A tryptophan, set in a loop just ahead of a pair of cysteines, was the landmark of this site on the TlpA family protein disulfide reductase from Bacteroides intestinalis.

Target: MLKNNRFITKLLSVQEGSNFVDSKVELPDSTKVYLSDYIGKGHYVLVNIWASWCGACIAELPEIRNAGEKYASKNLKLLSISIDRDRKNWEKALKRLGLPWTQVLADYSFVNSYGINKIPVLMLISPDGIILKRNFSIEDLNRLFQNRKA

Starting antibody Fv: VH: EVQLVESGAEVKKPGASVKVSCKASGYTFTDSLIHWVRQAPGQRLEWMGWIFPDKDIKKYSQKFQDRVTITRDTSASTAYMELSSLRSEDTAIYYCARADLLINPDEDDNGGAKLAYWGQGTLVTVSS VL: QSALTQPASVSGSPGQSITISCTGTSSDVGDLDYVSWFQQHPGKAPKLMLYDVSKRPSGVSSRFSGSKSGNTASLTISGLQAEDEADYYCSSFHIELGRVFGGGTKLTVL

Co-folded model of the target and the binder:
Amino acid sequence: MLKNNRFITKLLSVQEGSNFVDSKVELPDSTKVYLSDYIGKGHYVLVNIWASWCGACIAELPEIRNAGEKYASKNLKLLSISIDRDRKNWEKALKRLGLPWTQVLADYSFVNSYGINKIPVLMLISPDGIILKRNFSIEDLNRLFQNRKA
Amino acid sequence: EVQLVESGAEVKKPGASVKVSCKASGYTFTDSLIHWVRQAPGQRLEWMGWIFPDKDIKKYSQKFQDRVTITRDTSASTAYMELSSLRSEDTAIYYCARADLLINPDEDDNGGAKLAYWGQGTLVTVSS
Amino acid sequence: QSALTQPASVSGSPGQSITISCTGTSSDVGDLDYVSWFQQHPGKAPKLMLYDVSKRPSGVSSRFSGSKSGNTASLTISGLQAEDEADYYCSSFHIELGRVFGGGTKLTVL
């Protein structure tokens, strides 16, 4: 009944201020890679967690694209992580949406590890792999990058 | 319990506008989409658009995009649909419906965009 | 012309199984992604019976099942009962078009 210490410790490992948790993911060509191939590589990463069934996620993509283009000069790169269970639906969505940044498919072990219970989700990750912000808006991102507060 | 309660029936003349409200309770209003769907007498269901209240993001059906405006008041947990330049063929029942953005961490559920909760419908009659 | 085509009516006797089809008008595979089925009794709002082709919401009888093959989705109702008499609508989600509904099927229980 009381199994909270181990469960709570796992949830704490993905909080703001923690290192990202690595995970095996798939590229659109079915190549298996790790999140660590894209995160912790000396640049900020804006991660969006989405699915092809998520209308709100899809509607946010133009603002994400604009942010990636706008802040590329401030060392920001984009990574989209889909949680689609049906790979064919994800691939069809990518073909229709034409997203020019890294797209990966994660399984539900990723969903469980990051405690994701709703989408869309945005995360900002530091150049060395620290989760800086979770569950924030593009407007918040613009404020962080446009109005740098030293 | 989740409830969507719509405003009362309306009678309008051609050329007027109508604004239907949809008050939500029993869940966190900003965690879901609200869809608007209409049904003319004896006709099919017809999707008009949705709003994501958290970020005030909207999508409109191409058929209605020039005449429909969907808004929300998050402090009142209420969504609104306004249809302008009414015609007699706009006589219909107008429904709001909640599309859940939650996902089940269980591997057997992929979170699907389902319309599980519907308002009672608002009859809008357009007659001269 | 609806993007989703359903038969106008189907009928069955109590205890029988019936199937209602929903066919996309495009040959593209994406027309029937995320298919849902709704039951509507006269004067009532639609009720979600199935989502994501074959998944049942909590509280929906296991007599309702769904499948998809090619460009056609199917709702099957087994052990037909009088209260199953209603209109049935399929619906799909398109990334570009939003949500689309079929024309509806009137089920009569004889």
């Amino acid at each position: 009944m009381l199994k909270n210490n181990r469960f709570i410790t796992k949830l704490l490992s993905v909080q703001e201020g923690s290192n990202f948790v690595d995970s095996k993911v798939e590229l659109p060509d079915s190549t298996k890679v790790y999140l660590s191939d894209y995160i912790g590589k000396g640049h900020y990463v804006l991660v969006n967690i989405w699915a092809s069934w998520c209308g709100a996620c899809i509607a946010e993509l133009p603002e994400i694209r604009n942010a990636g283009e706008k802040y590329a000069s401030k060392n920001l790169k984009l990574l989209s992580i889909s949680i689609d269970r049906d790979r064919k639906n994800w691939e069809k969505a990518l073909k229709r949406l034409g997203l020019p940044w890294t797209q990966v498919l994660a399984d539900y072990s990723f969903v469980n590890s990051y405690g994701i219970n709703k989408i869309p989700v945005l995360m900002l990750i530091s150049p060395d792999g620290i989760i800086l912000k979770r569950n924030f808006s593009i407007e918040d991102l613009n404020r962080l990058f446009q109005n740098r507060k030293a | 319990e989740v409830q969507l309660v719509e405003s009362g029936a309306e009678v309008k003349k051609p050329g007027a506008s109508v604004k239907v409200s949809c008050k939500a309770s029993g869940y966190t209003f900003t965690d879901s989409l609200i869809h608007w769907v209409r049904q003319a007498p004896g006709q099919r269901l017809e999707w008009m658009g949705w709003i994501f209240p958290d970020k005030d993001i909207k999508k409109y059906s191409q058929k209605f995009q020039d005449r429909v405006t969907i808004t929300r008041d998050t402090s009142a947990s209420t969504a609104y649909m306004e249809l302008s330049s009414l015609r007699s063929e706009d006589t219909a029942i107008y429904y709001c419906a909640r599309a859940d953005l939650l996902i089940n961490p269980d591997e057997d559920d992929n979170g699907g965009a389902k319309l599980a909760y519907w308002g009672q419908g608002t009859l809008v009659t357009v007659s001269s | 012309q609806s993007a989703l085509t359903q038969p106008a009516s189907v009928s069955g006797s109590p205890g029988q199984s019936i199937t209602i089809s929903c066919t996309g008008t495009s040959s593209d595979v994406g027309d029937l992604d995320y298919v849902s089925w709704f039951q509507q009794h006269p004067g009532k709002a639609p009720k979600l019976m199935l989502y994501d082709v074959s998944k049942r919401p909590s509280g929906v009888s296991s007599r309702f099942s769904g499948s998809k093959s090619g460009n056609t989705a199917s709702l099957t109702i087994s052990g037909l009962q009088a209260e199953d008499e209603a209109d049935y609508y399929c619906s799909s989600f398109h990334i570009e078009l939003g949500r689309v509904f079929g024309g509806g099927t009137k089920l009569t229980v004889l």

All structures and outcomes here were model predictions, and experiments might disagree. Antibody residues are marked HC or LC for heavy or light chain and numbered sequentially along each; unmarked residues are the target's.

## Design 1: HC W50S/N104L

HC Trp50 lay against Gly55, Ala56 and Ala59, while HC Asn104 grazed Tyr108. The pair of swaps was predicted to be detrimental. Neither new residue held a contact, and the backbone hydrogen bond from HC Leu101 to Ile119 disappeared. Serine was probably too small to cover this flat helical patch.

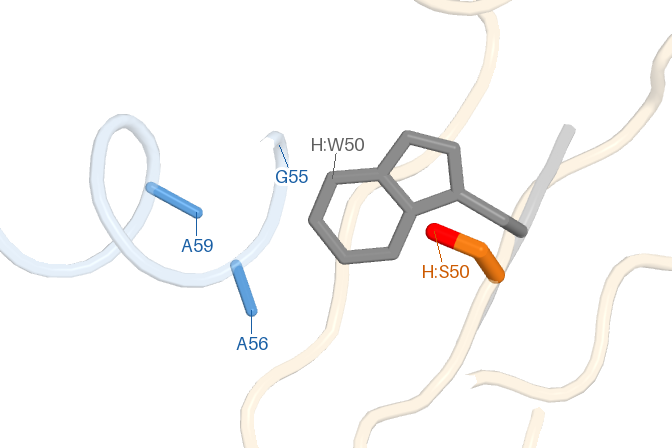
HC W50S beside Gly55, Ala56 and Ala59, with the old side chain gray, the new one orange and the target blue. The close-ups each come from a single predicted structure, whose polar contacts are dashed; the text follows the consensus of the predictions, so the two can differ.

## Design 2: HC F52Y

In CDR-H2, HC Phe52 rested on Ala56 and Pro120. Predicted binding was enhanced by tyrosine, making this the current lead. The ring kept both contacts, and HC Asp54 gained a salt bridge to Lys118, so the hydroxyl may have helped indirectly by settling the loop.

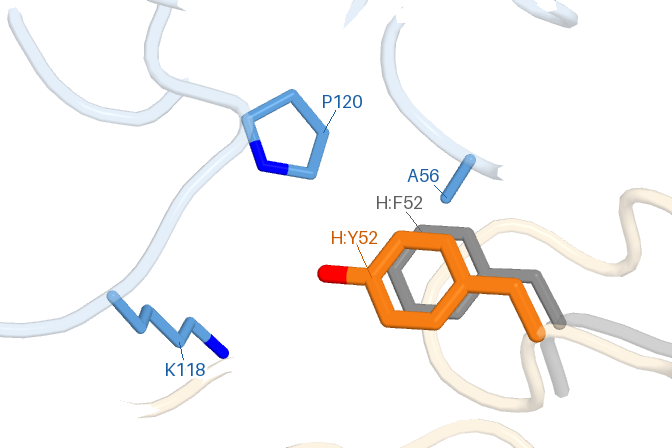
HC F52Y with Ala56, Lys118 and Pro120.

## Design 3: HC L33F/Y52R/D54N

HC Leu33 brushed Ala56, HC Tyr52 covered Ala56 and Pro120, and HC Asp54 paired with Lys118. Swapped into the current lead, the trio severely impaired modelled binding. The antibody could not be placed reliably, so any explanation was tentative, but adding positive charge and removing an acid near Lys118 looked unfavorable.

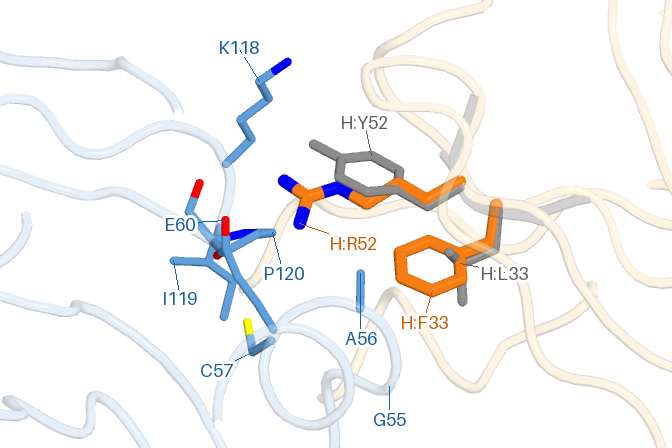
HC Y52R/L33F laid onto the earlier pose, near Ala56, Lys118 and Pro120.

## Design 4: LC D31H/F93G

LC Asp31 formed a salt bridge with Lys92, and LC Phe93 in CDR-L3 met Trp53, Gly55 and Ile58. The computed verdict was strongly detrimental. Histidine only skimmed Asn89, glycine held nothing, and hydrogen bonds to Ile119 and Ser52 were lost elsewhere. Removing the ring probably left a cavity or loosened the loop.

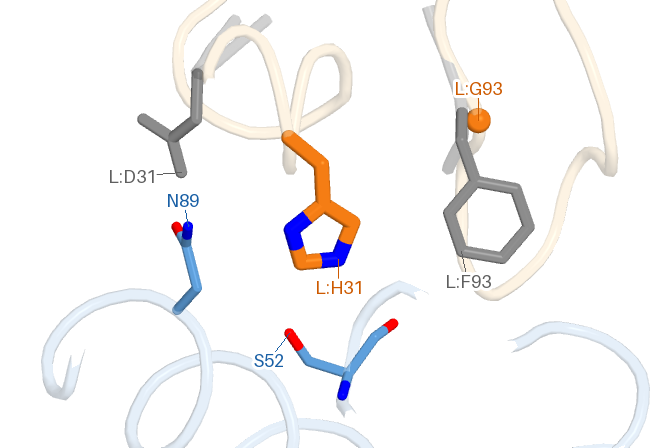
LC D31H/F93G near Ser52 and Asn89, with the old binder laid onto the new pose.

## Design 5: LC D28T/D31S

In CDR-L1, LC Asp28 just reached Arg96, and LC Asp31 paired with Lys92. Predicted binding was essentially unaffected, and the current lead stayed. Threonine made no lasting contact, and serine merely brushed Asn89, Lys92 and Arg96. The salt bridge thus seemed dispensable, casting suspicion on the previous design's glycine.

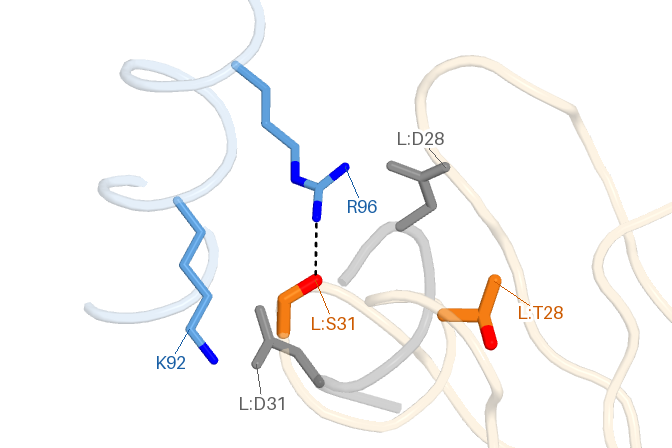
LC D28T/D31S with Lys92 and Arg96.

## Design 6: HC G111P and LC Y34F

HC Gly111 in CDR-H3 had no stable partner; LC Tyr34 leaned on Trp53 and hydrogen-bonded to Ser52, Asp84 and Asn89. Together the swaps boosted computed binding and were kept. Proline now met Trp53, while phenylalanine lay against Ser52, Trp53 and Asn89. Better nonpolar enclosure of the tryptophan may have outweighed the lost hydrogen bonds, which included the one to Ile119.

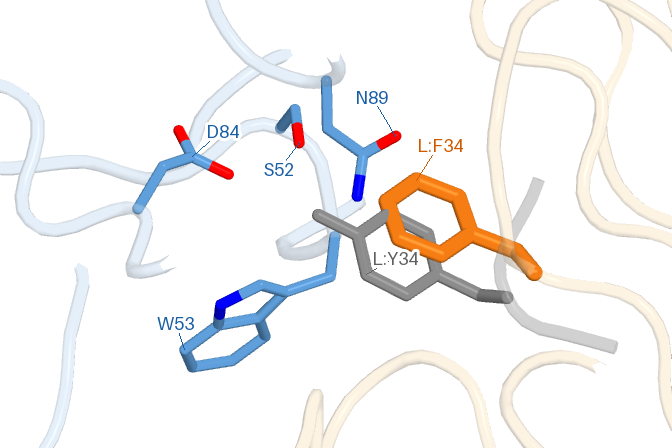
LC Y34F among Ser52, Trp53, Asp84 and Asn89.

## Design 7: HC Y52W and LC F93E

HC Tyr52 sat on Ala56 and Pro120, and LC Phe93 on Trp53, Gly55 and Ile58. The model judged this variant detrimental. Tryptophan additionally reached Glu60, but HC Asp54 lost its salt bridge, and glutamate found no partner. A carboxylate probably suited the nonpolar patch poorly, though either swap could have been responsible.

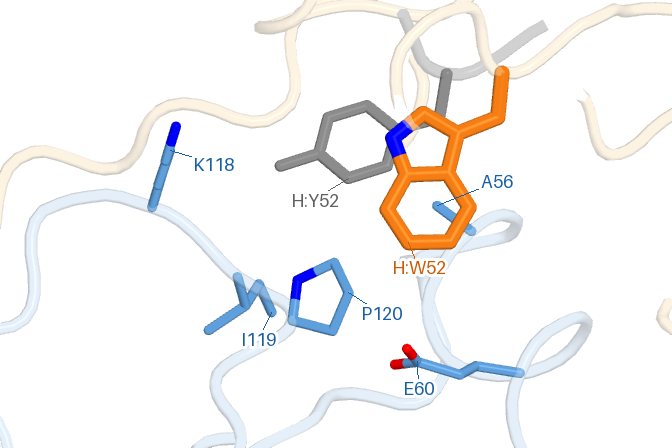
HC Y52W near Ala56, Glu60, Lys118 and Pro120.

## Design 8: HC N110S

HC Asn110 in CDR-H3 lay against Trp53. Predicted binding was diminished by the swap. Serine still touched Trp53, so the contacts left the loss unexplained.

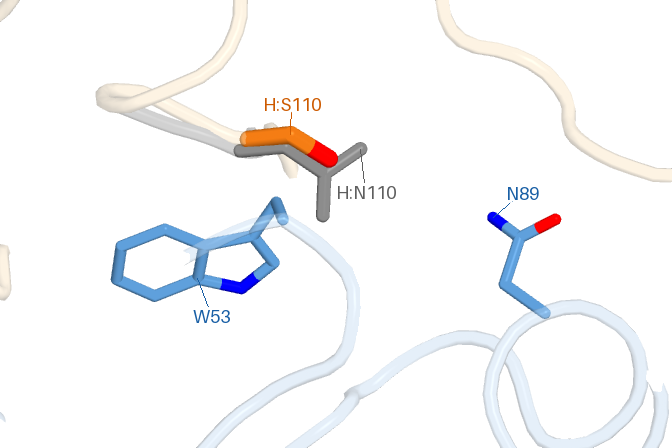
HC N110S with Trp53 and Asn89.

## Design 9: HC D100S/I103V/E107I

In CDR-H3, HC Asp100 had no regular contact, HC Ile103 nestled among Trp53, Ile83 and Asn117 through Ile119, and HC Glu107 bonded to Arg85 through its backbone. The three swaps boosted modelled binding and entered the current lead. Serine grazed Trp53, valine added Tyr108, and isoleucine kept the backbone bond. HC Leu101 reached Cys54 and regained its bond to Ile119. Shedding two acids and a little bulk may have seated the loop better.

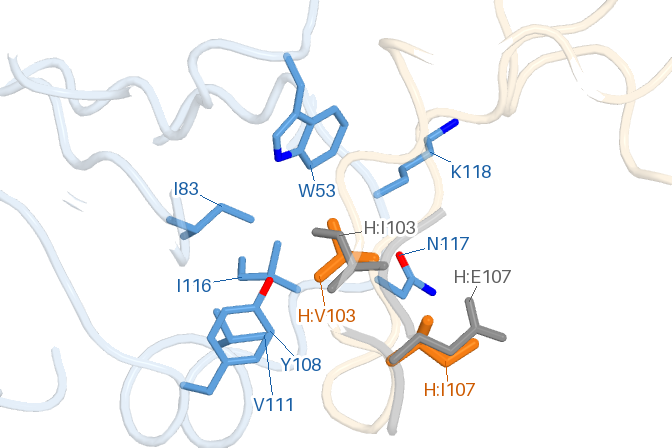
HC I103V/E107I with Trp53, Ile83, Tyr108 and Asn117.

## Design 10: HC D31K and LC S27N

HC Asp31 in CDR-H1 made a salt bridge with Lys118, while LC Ser27 lightly touched Arg96. The prediction was unfavorable. Asparagine gained a hydrogen bond to Arg96, but the new lysine lay against Lys118. Turning attraction into repulsion likely outweighed that gain.

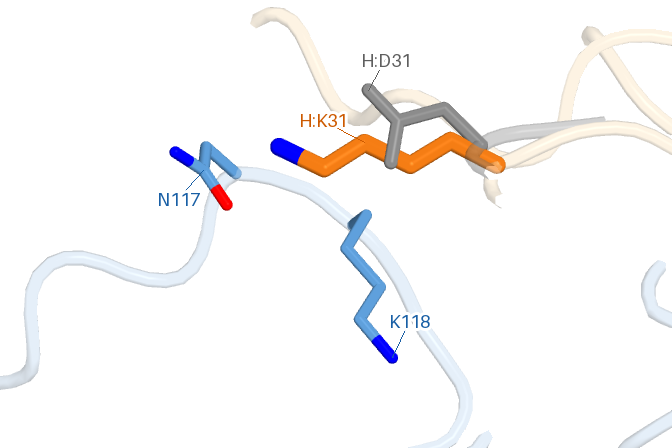
HC D31K beside Asn117 and Lys118.

## Design 11: HC Y52F/V103I/N110T

HC Tyr52 covered Ala56 and Pro120, HC Val103 occupied the pocket by Ile83 and Tyr108, and HC Asn110 flanked Trp53. Computed binding was diminished. All three replacements kept their contacts, though the Ile119 backbone bond disappeared. The loss fitted earlier preferences for HC Tyr52 and HC Asn110, without singling out a cause.

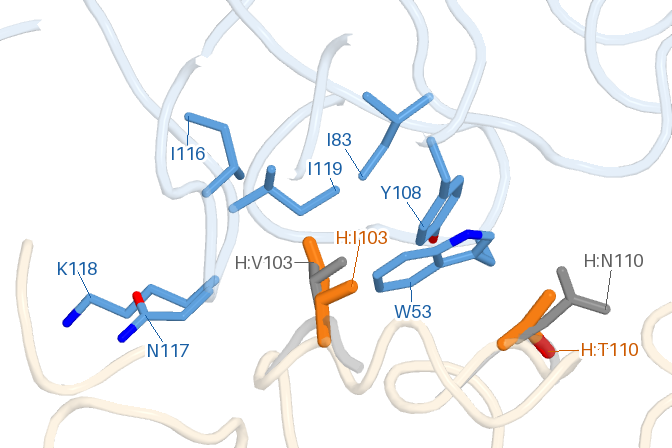
HC V103I/N110T with Trp53, Ile83, Tyr108 and Ile119.

## Design 12: HC L101F

HC Leu101 in CDR-H3 touched Trp53 and Cys54 and bonded to the Ile119 backbone. This lone swap greatly impaired predicted binding. Phenylalanine retained only Cys54, and HC Val103 lost touch with Ile119. The ring was probably too bulky to let the backbones meet.

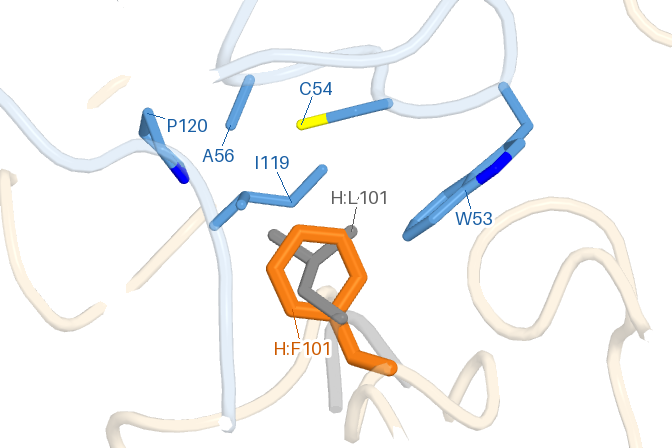
HC L101F among Trp53, Cys54 and Ile119.

## Design 13: HC D54V and LC L32F/F93L

HC Asp54 paired with Lys118, LC Leu32 touched Asn89, and LC Phe93 rested on Ile58. The swaps were computed to be inconsequential and were not kept. Valine lost the salt bridge, phenylalanine spread across Asn89, Lys92, Ala93 and Arg96, and leucine met Trp53. Gains and losses may have cancelled.

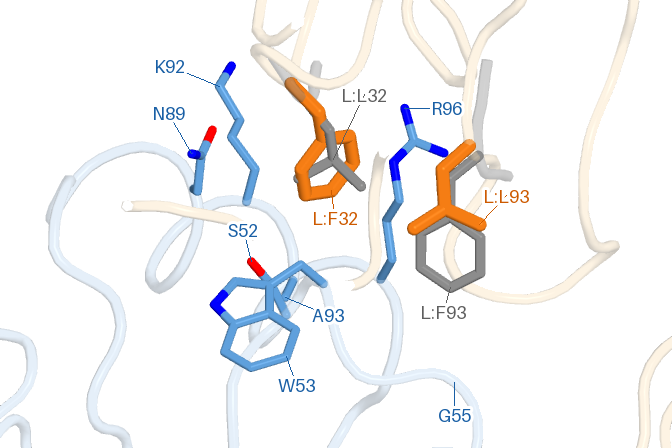
LC L32F/F93L with Trp53, Asn89, Lys92 and Arg96.

## Design 14: HC I107S/N110S and LC F93V

HC Ile107 bonded to Arg85, HC Asn110 touched Trp53, and LC Phe93 touched Ile58. Predicted binding was about the same, leaving the current lead in place. Both serines preserved those contacts, as expected at least for a backbone bond, while valine made none consistently. The contacts did not reveal why HC N110S was tolerated in this company.

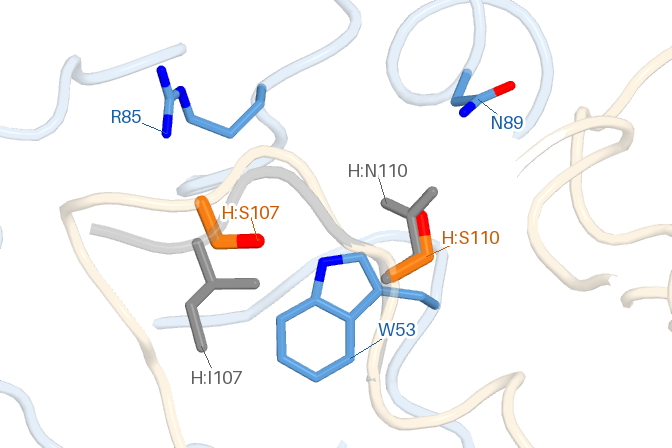
HC I107S/N110S near Trp53, Arg85 and Asn89.

## Design 15: HC Y52D/K55R and LC F34Q

HC Tyr52 covered Ala56 and Pro120, HC Lys55 engaged Glu60 and the Phe136 backbone, and LC Phe34 met Ser52, Trp53 and Asn89. These swaps sharply impaired modelled binding. Arginine kept lysine's partners and added Pro120, but aspartate retained only Ala56, glutamine only Trp53, and HC Asp31 lost its salt bridge. Trading two rings for polar groups probably cost too much packing.

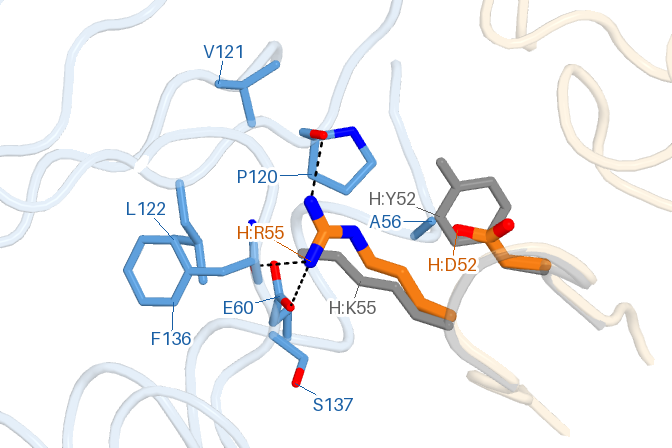
HC Y52D/K55R with Ala56, Glu60, Pro120 and Phe136.

## What the target wanted

Design 9 was the best overall, carrying HC F52Y/D100S/I103V/E107I/G111P and LC Y34F. It was predicted to bind far better than the start, with a confidently modelled interface.

Final sequence: VH: EVQLVESGAEVKKPGASVKVSCKASGYTFTDSLIHWVRQAPGQRLEWMGWIYPDKDIKKYSQKFQDRVTITRDTSASTAYMELSSLRSEDTAIYYCARASLLVNPDIDDNPGAKLAYWGQGTLVTVSS VL: QSALTQPASVSGSPGQSITISCTGTSSDVGDLDFVSWFQQHPGKAPKLMLYDVSKRPSGVSSRFSGSKSGNTASLTISGLQAEDEADYYCSSFHIELGRVFGGGTKLTVL

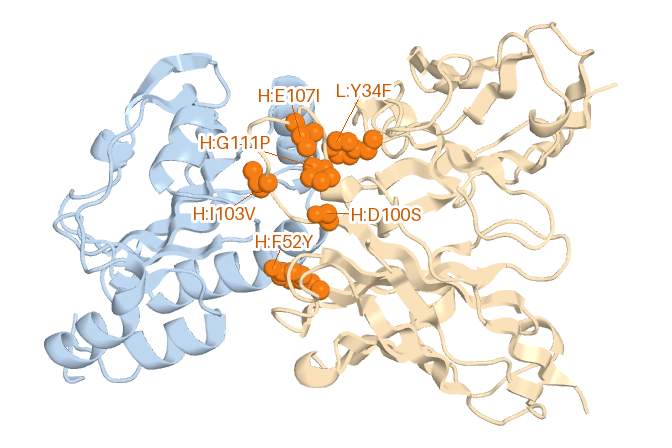
The final complex, with the target pale blue, the antibody pale orange and changed side chains as orange spheres.

The predictions favored a snug, largely nonpolar collar around Trp53, built from HC Leu101, HC Val103, HC Pro111 and LC Phe34, with HC Asn110 alongside. Modest aliphatic side chains suited HC 101 and 103, whose backbones paired with Ile119 and Asn117. The surface around Ala56 favored aromatic cover from HC Trp50 and HC Tyr52. At the rim, HC Asp31 and HC Asp54 complemented Lys118, and HC Lys55 complemented Glu60.

LC 93 appeared to need a hydrophobic side chain, though not necessarily a ring, while the acid at LC 31 seemed optional. The predictions argued against a ring at HC 101 and, less directly because the swaps came in groups, against positive charge facing Lys118 or replacing interface aromatics with tiny or strongly polar residues.